Our target is a septation protein of the SpoVG family, from an Omnitrophica bacterium.

Here is its sequence: MMKENNGLEVLKIHRLNGESNLKAFADVAFAGMFLVKGLKVVEGKNGLFVGMPGRVDKEGKWHNIAYPLTKEFKALLTDIVLSAYESE

And here is the starting nanobody, numbered straight along its chain: QVQLQESGGGLVQAGGSLRLSCAASGSTSNINGMGWYRQAPGKQRELVAHSLRDGITYYADSVKGRFTISRDNAKNTVYLQMNSLKPEDTAVYYCNARPEYSDGGTKTYWGQGTQVTVSS

Predicted complex (target, then binder):
């Protein structure tokens, strides 16, 4: 089994103070070569989830700009971000 | 609800080895992530290693090459083989488990911890 985390690494957790469900932002490096900033740690109905970075279009609708293409990679990305968030 | 029970901690001399175990019980069919954290007195809790049900694993840099996480999905048990132990590895080691991720989120369950002490 190769290193499954081939440089998949949370470089920074920006924790937020306040009352909103948005708890933190996370910056994640991929293979030490590509950085995605602004993943979100959000308190949902059943616990924490990880939201993807995105932007709002001119009609006010949100669009993700980066996101996992497979269920397996979504699970890994979510787990590593939440694991970093829960390091205190 | 998920309950976690750690075992295998103890006192060991530097350079030695220990193997930790953590068994999950309760509503275990949905568990995906399981792994280990540690906390030394006066320090923040830090990730040590985590494992997904499909066999993907990852480690903190401080333990790479020395520690190996493994699991038995049939027993809902995760293991941490700790080799080449250093005094800096002294901490309470906590097991955790995370159910399969959903749109509504996931809750992390924690064990009570097991002490590992590495003497020089």

Every structure and effect we discuss is a computed prediction, and none has been tested in the lab.

Binding with D54N/Y101D is predicted to worsen sharply. In the parent, D54 in CDR2 only grazes target E72, and Y101 in CDR3 only grazes target T78. The variant cannot be placed reliably on the target, which such faint contacts do not explain.

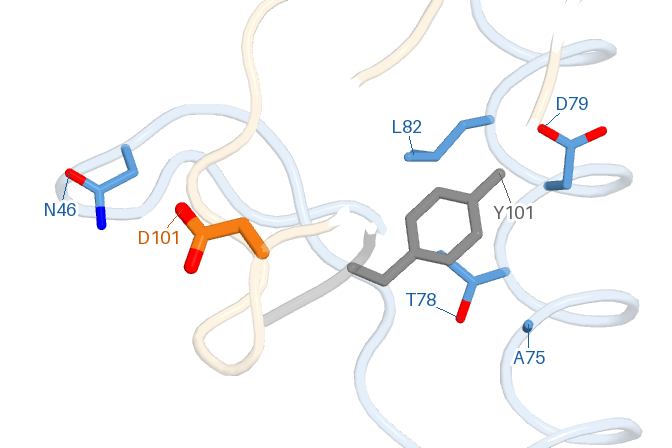
Y101D, laid onto the parent's pose near target T78 and D79, with the old side chain gray, the new one orange and target residues blue. Throughout, dashed lines are the polar contacts of just the one model drawn; the text follows the consensus of the predictions, so the two can differ.

Following Y101R, predicted binding is greatly reduced, with no dependable pose. This mutation comes alone, so position 101 matters more than its light touch on target T78 suggests. Perhaps the tyrosine helps shape CDR3.

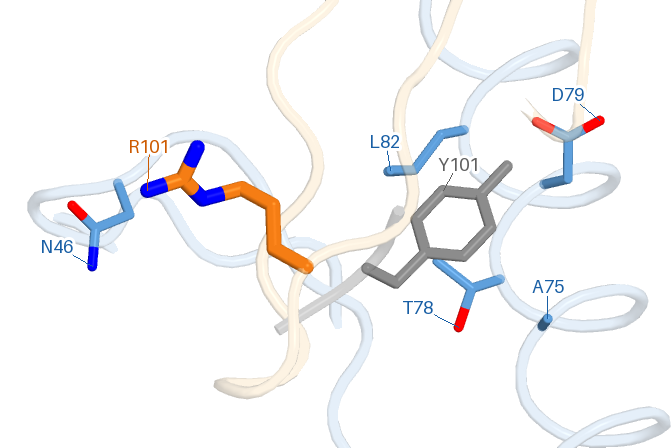
Y101R with target N46, T78 and D79.

What Y58F/Y101F produces is far weaker predicted binding, and no settled complex. Each tyrosine loses only its hydroxyl. But Y58, in CDR2, lies against target N5, L76 and I80 and hydrogen-bonds to target D79 and S83. Phenylalanine cannot make those side-chain bonds, a plausible cost, although Y101F may contribute too.

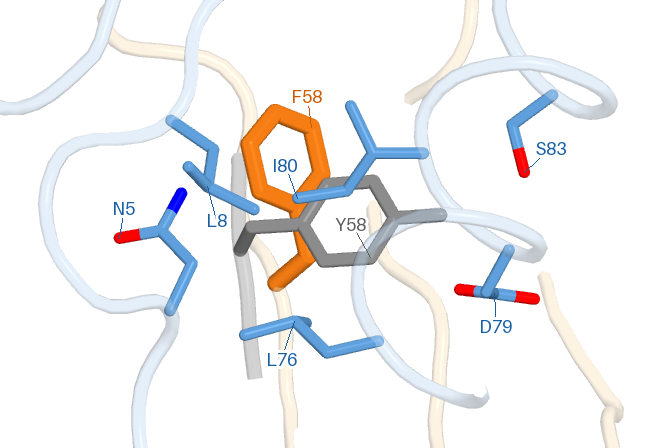
Y58F among target L76, D79, I80 and S83.

The T108S variant gains predicted affinity and becomes the parent. In CDR3, serine keeps threonine's hydrogen bond to target E86 but gives up the packing, and the binder's framework Y37 now rests against that glutamate. Removing a methyl group may let E86 settle more comfortably.

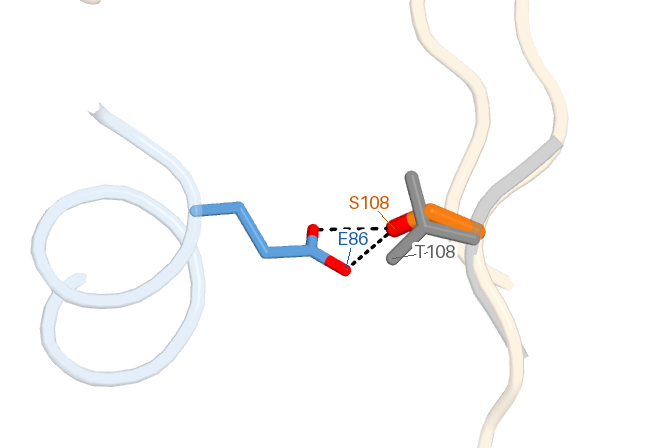
T108S beside target E86.

With I56Q/T106K present, the binder's hold is expected to loosen greatly. I56, in CDR2, leans on target K3, N5 and L76, while T106, in CDR3, pairs its backbone with that of target L48. No reliable pose remains. Glutamine may suit the leucine poorly, or lysine may disturb the pairing.

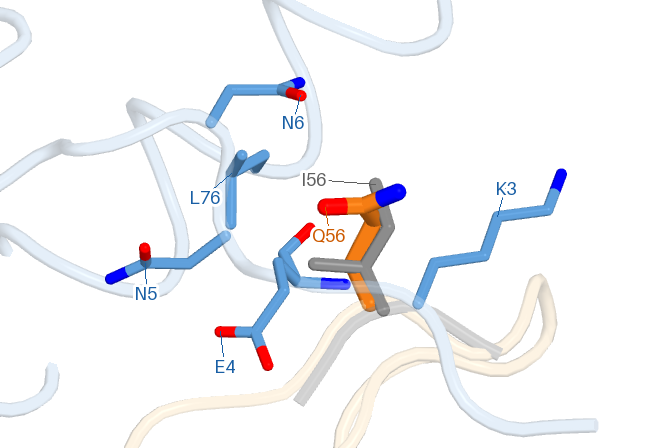
I56Q, laid onto the parent's pose near target K3, N5 and L76.

Binding with D54S/Y59W/P99V is predicted to improve, and we carry all three forward. In CDR2, Y59 had no lasting contact, whereas tryptophan lies against target E4 and N5 and hydrogen-bonds to N5 through the backbone. Framework K64 gains a salt bridge to target E4, and the binder's D61 no longer sits near the like-charged target E9. Neither S54 nor V99, in CDR3, touches the target steadily. The larger ring may secure the target's N-terminal loop, but its effect is not isolated.

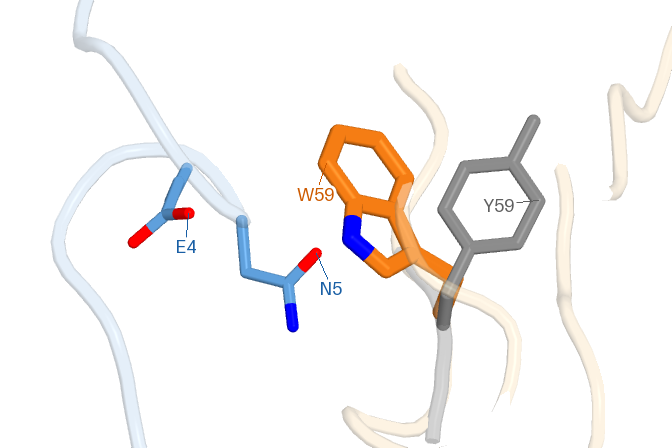
Y59W with target E4 and N5.

Following L52A/G105I/S108T, modelled binding is much reduced. L52, in CDR2, covers A75, L76 and D79 on the target's helix, while alanine scarcely reaches D79. In CDR3, isoleucine adds packing against target N46, G47 and F49, and T108 undoes our earlier gain. Framework Y37 and L47 also lose contacts with target S83, so the added loop contact seems a poor trade for grip on the helix.

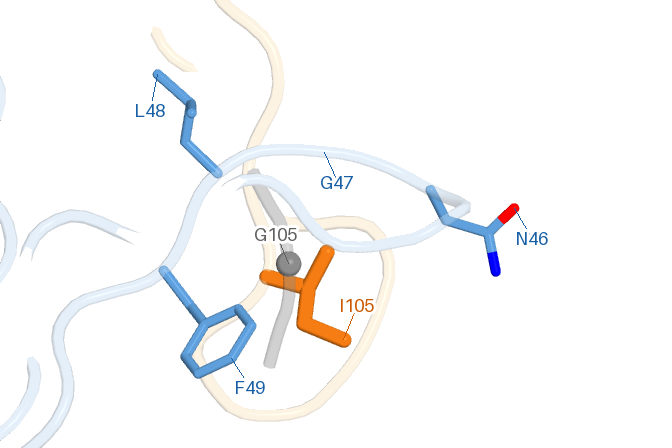
G105I against target N46, G47 and F49.

What H50L produces is much weaker predicted binding. This CDR2 histidine hydrogen-bonds to target D79, and leucine merely rests against it. Several backbone hydrogen bonds rearrange as well. The likely lesson is that a carboxylate enclosed in an interface needs a polar partner.

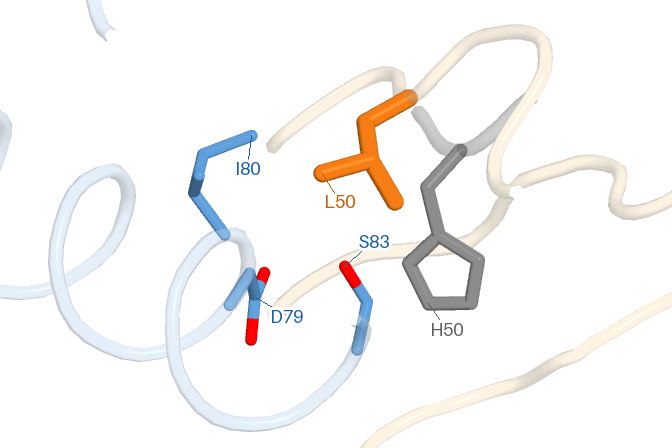
H50L beside target D79, I80 and S83.

The G33K/Y101V variant loses much of its predicted affinity and finds no trustworthy pose. G33, in CDR1, just brushes target D79, and Y101 in this parent lies against target N46. A lysine near an aspartate sounds attractive, but there may be no room, and replacing Y101 could itself account for the loss.

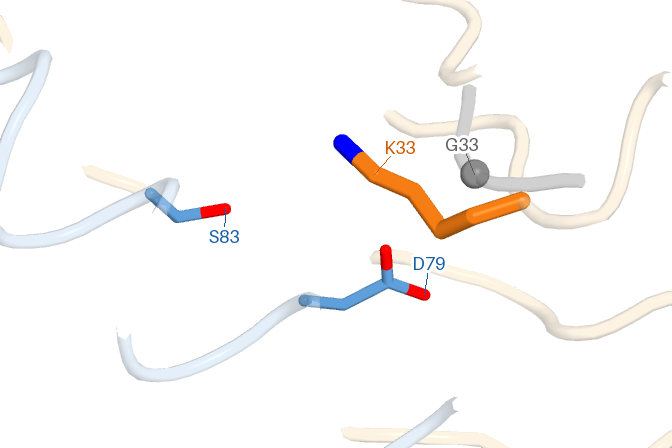
G33K near target D79 and S83.

With L52Y/R98P/G104L in place, the hold is predicted to loosen drastically, leaving no clear pose. R98, in CDR3, forms salt bridges with target D79 and E86 and hydrogen-bonds to target S83. Proline can do none of that, making it the leading suspect. However, tyrosine also adds bulk against the helix, and leucine replaces a flexible CDR3 glycine near target F49.

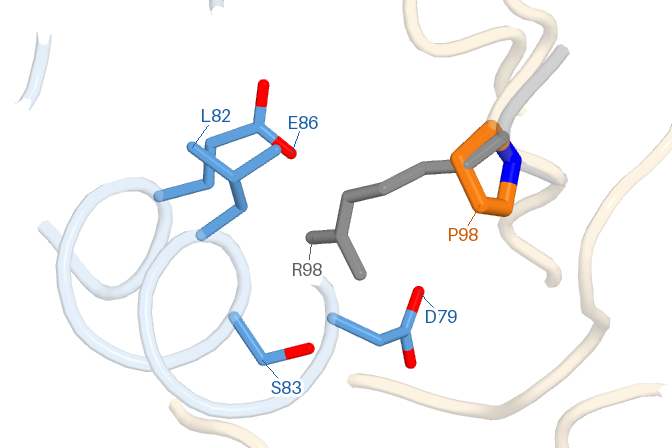
R98P, laid onto the parent's pose by target D79, S83 and E86.

Binding with G105S worsens in the prediction. Glycine skims the target from N46 to F49, and serine presses more closely on G47 and F49. Yet the binder's D103, T106 and K107 all lose contacts with target N46. Even a small side chain here apparently shifts the loop unfavorably.

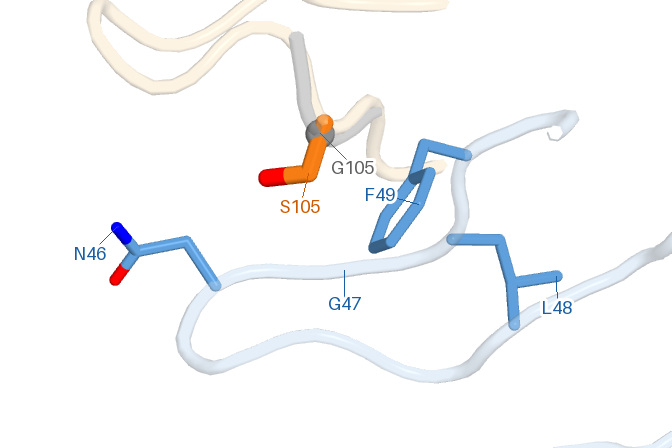
G105S alongside target N46, G47, L48 and F49.

Following T57Y/D103S/G104M, predicted binding is essentially unaltered, so the parent stays. In CDR2, position 57 trades a backbone hydrogen bond with target N6 for packing along target M2 to E4 and backbone pairing with K3 and N5. In CDR3, methionine reaches target F49, but serine gives up the aspartate's hydrogen bond to target N46. The binder's W59 also lets go of target N5, so gains and losses may simply cancel.

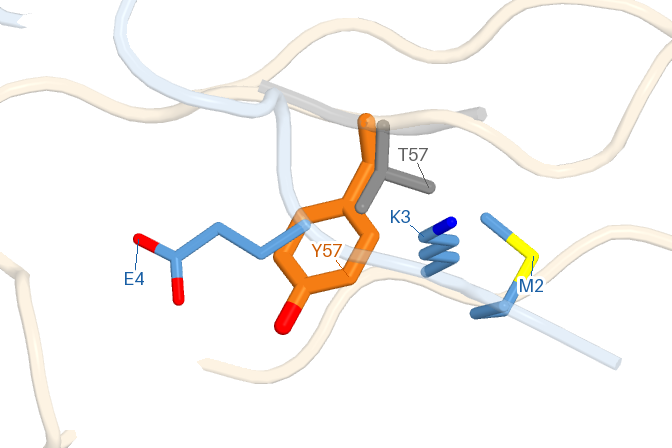
T57Y with target M2, K3 and E4.

What N32F/T106H produces is tighter predicted binding, giving us a new parent. In CDR1, asparagine hardly reached target A75, whereas phenylalanine lies across A75, T78 and D79. Histidine keeps threonine's hydrogen bonds to target L48 and its packing on target L82, but drops the backbone pairing with target N46. Better coverage of the helix is an appealing explanation, though neither mutation is tried alone.

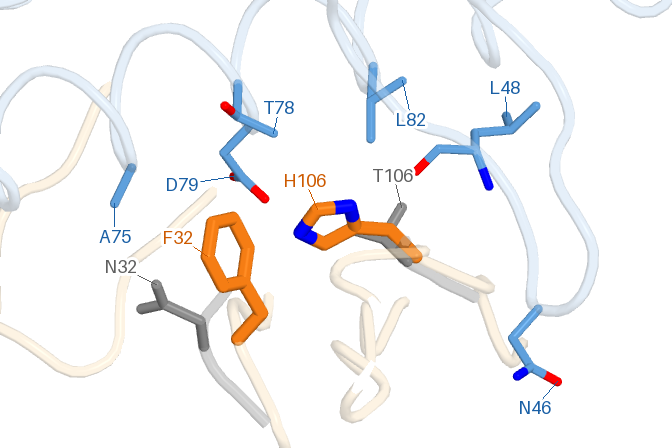
T106H and N32F with target L48, A75, T78, D79 and L82.

The W59F/R98S variant loses predicted affinity heavily, and its placement becomes uncertain. Phenylalanine offers target N5 a smaller ring, and serine is too short and uncharged to bridge target D79 and E86. Losing the arginine is probably the greater cost.

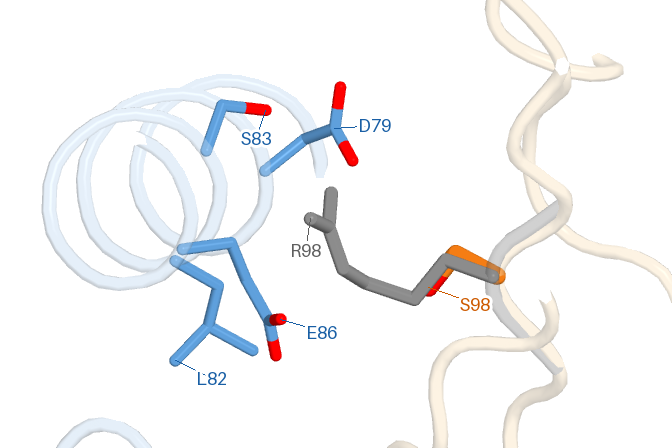
R98S near target D79, S83 and E86.

With L52W/Y58Q/Y101R present, the modelled hold loosens severely, and no convincing complex forms. Tryptophan may crowd target A75 and L76, and glutamine removes the ring lying against target L76 and I80. Since Y101R was already very costly alone, we learn little about the other two.

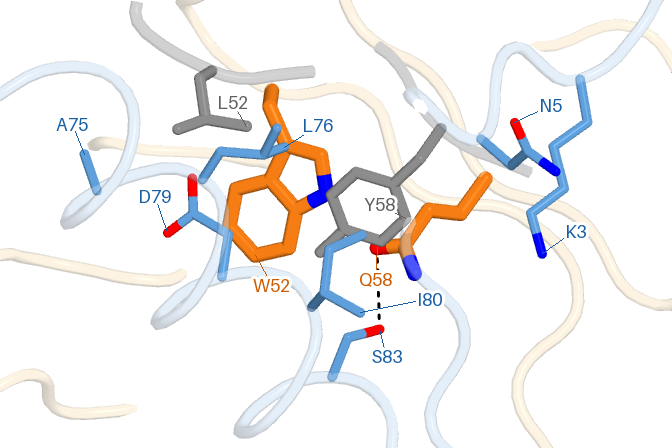
Y58Q and L52W with target A75, L76, D79 and I80.

Binding with R98N/S108K is expected to worsen greatly, again without a reliable pose. Both original residues engage target E86. Asparagine lacks arginine's charge and reach, and a lysine in place of the small serine apparently cannot substitute, or may itself get in the way.

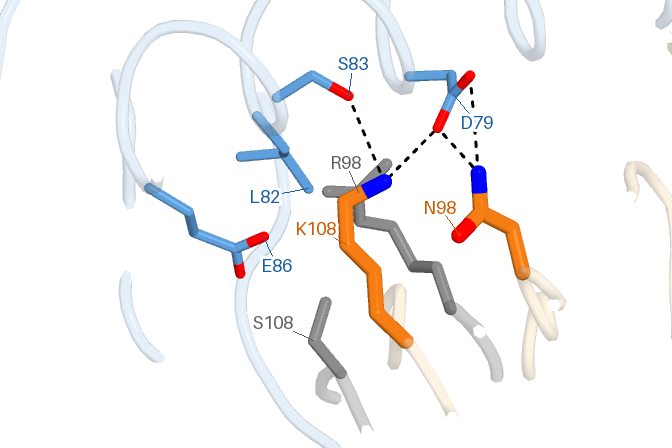
R98N and S108K around target D79 and E86.

Following Y58F/H106T, predicted binding is strongly reduced. This time we can inspect a pose. F58 keeps all of tyrosine's packing but loses its hydrogen bonds to target D79 and S83, and the binder's W59 releases target N5. Threonine, which served in earlier parents, regains the backbone pairing with target N46. That points toward the missing hydroxyl, without proving it.

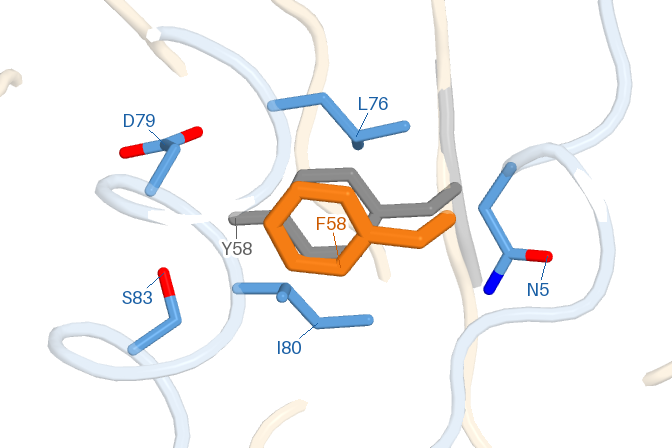
Y58F against target N5, L76, D79, I80 and S83.

What G104F/H106N/K107Q produces is far weaker predicted binding. All three sit in CDR3. Phenylalanine meets target F49, asparagine preserves the hydrogen bonds to target L48, and glutamine exchanges lysine's packing on target N46 and G47 for a bond to the N46 backbone. Meanwhile the binder's Y101 and D103 lose hold of target N46, suggesting that the loop has moved at a cost.

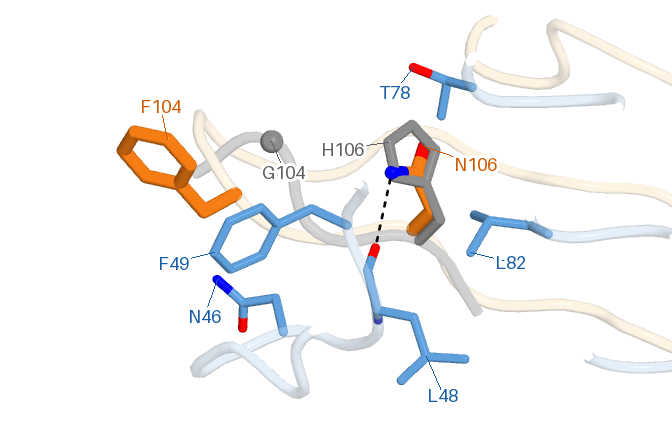
H106N and G104F with target N46, L48, F49 and L82.

Our best design therefore carries N32F/D54S/Y59W/P99V/T106H/T108S. It is predicted to bind far better than the start, and its interface is modelled with confidence.

Its sequence is: QVQLQESGGGLVQAGGSLRLSCAASGSTSNIFGMGWYRQAPGKQRELVAHSLRSGITYWADSVKGRFTISRDNAKNTVYLQMNSLKPEDTAVYYCNARVEYSDGGHKSYWGQGTQVTVSS

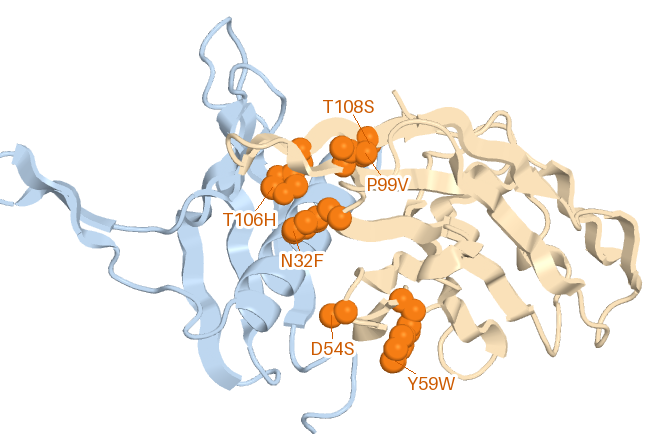
The final complex, with the target pale blue, the binder pale orange and side chains changed from the start as orange spheres.

So what does this target want? Above all, the predictions favor polar partners for D79, S83 and E86 on its helix. The binder supplies histidine at 50, tyrosine with its hydroxyl at 58, arginine at 98 and a small serine at 108. Around these, the favored design covers the helix with phenylalanine at 32 and medium-sized hydrophobic residues at 52 and 56, while framework Y37, R45 and L47 hold the target's C-terminal end.

At the edges, the predictions favor the combination containing W59, which joins K64 at the target's N-terminal loop, and a CDR3 that keeps tyrosine at 101, glycine at 105 and backbone pairing between 106 and target L48. They argue against stripping away the central polar groups, and against adding bulk that costs CDR3 its contacts with target N46.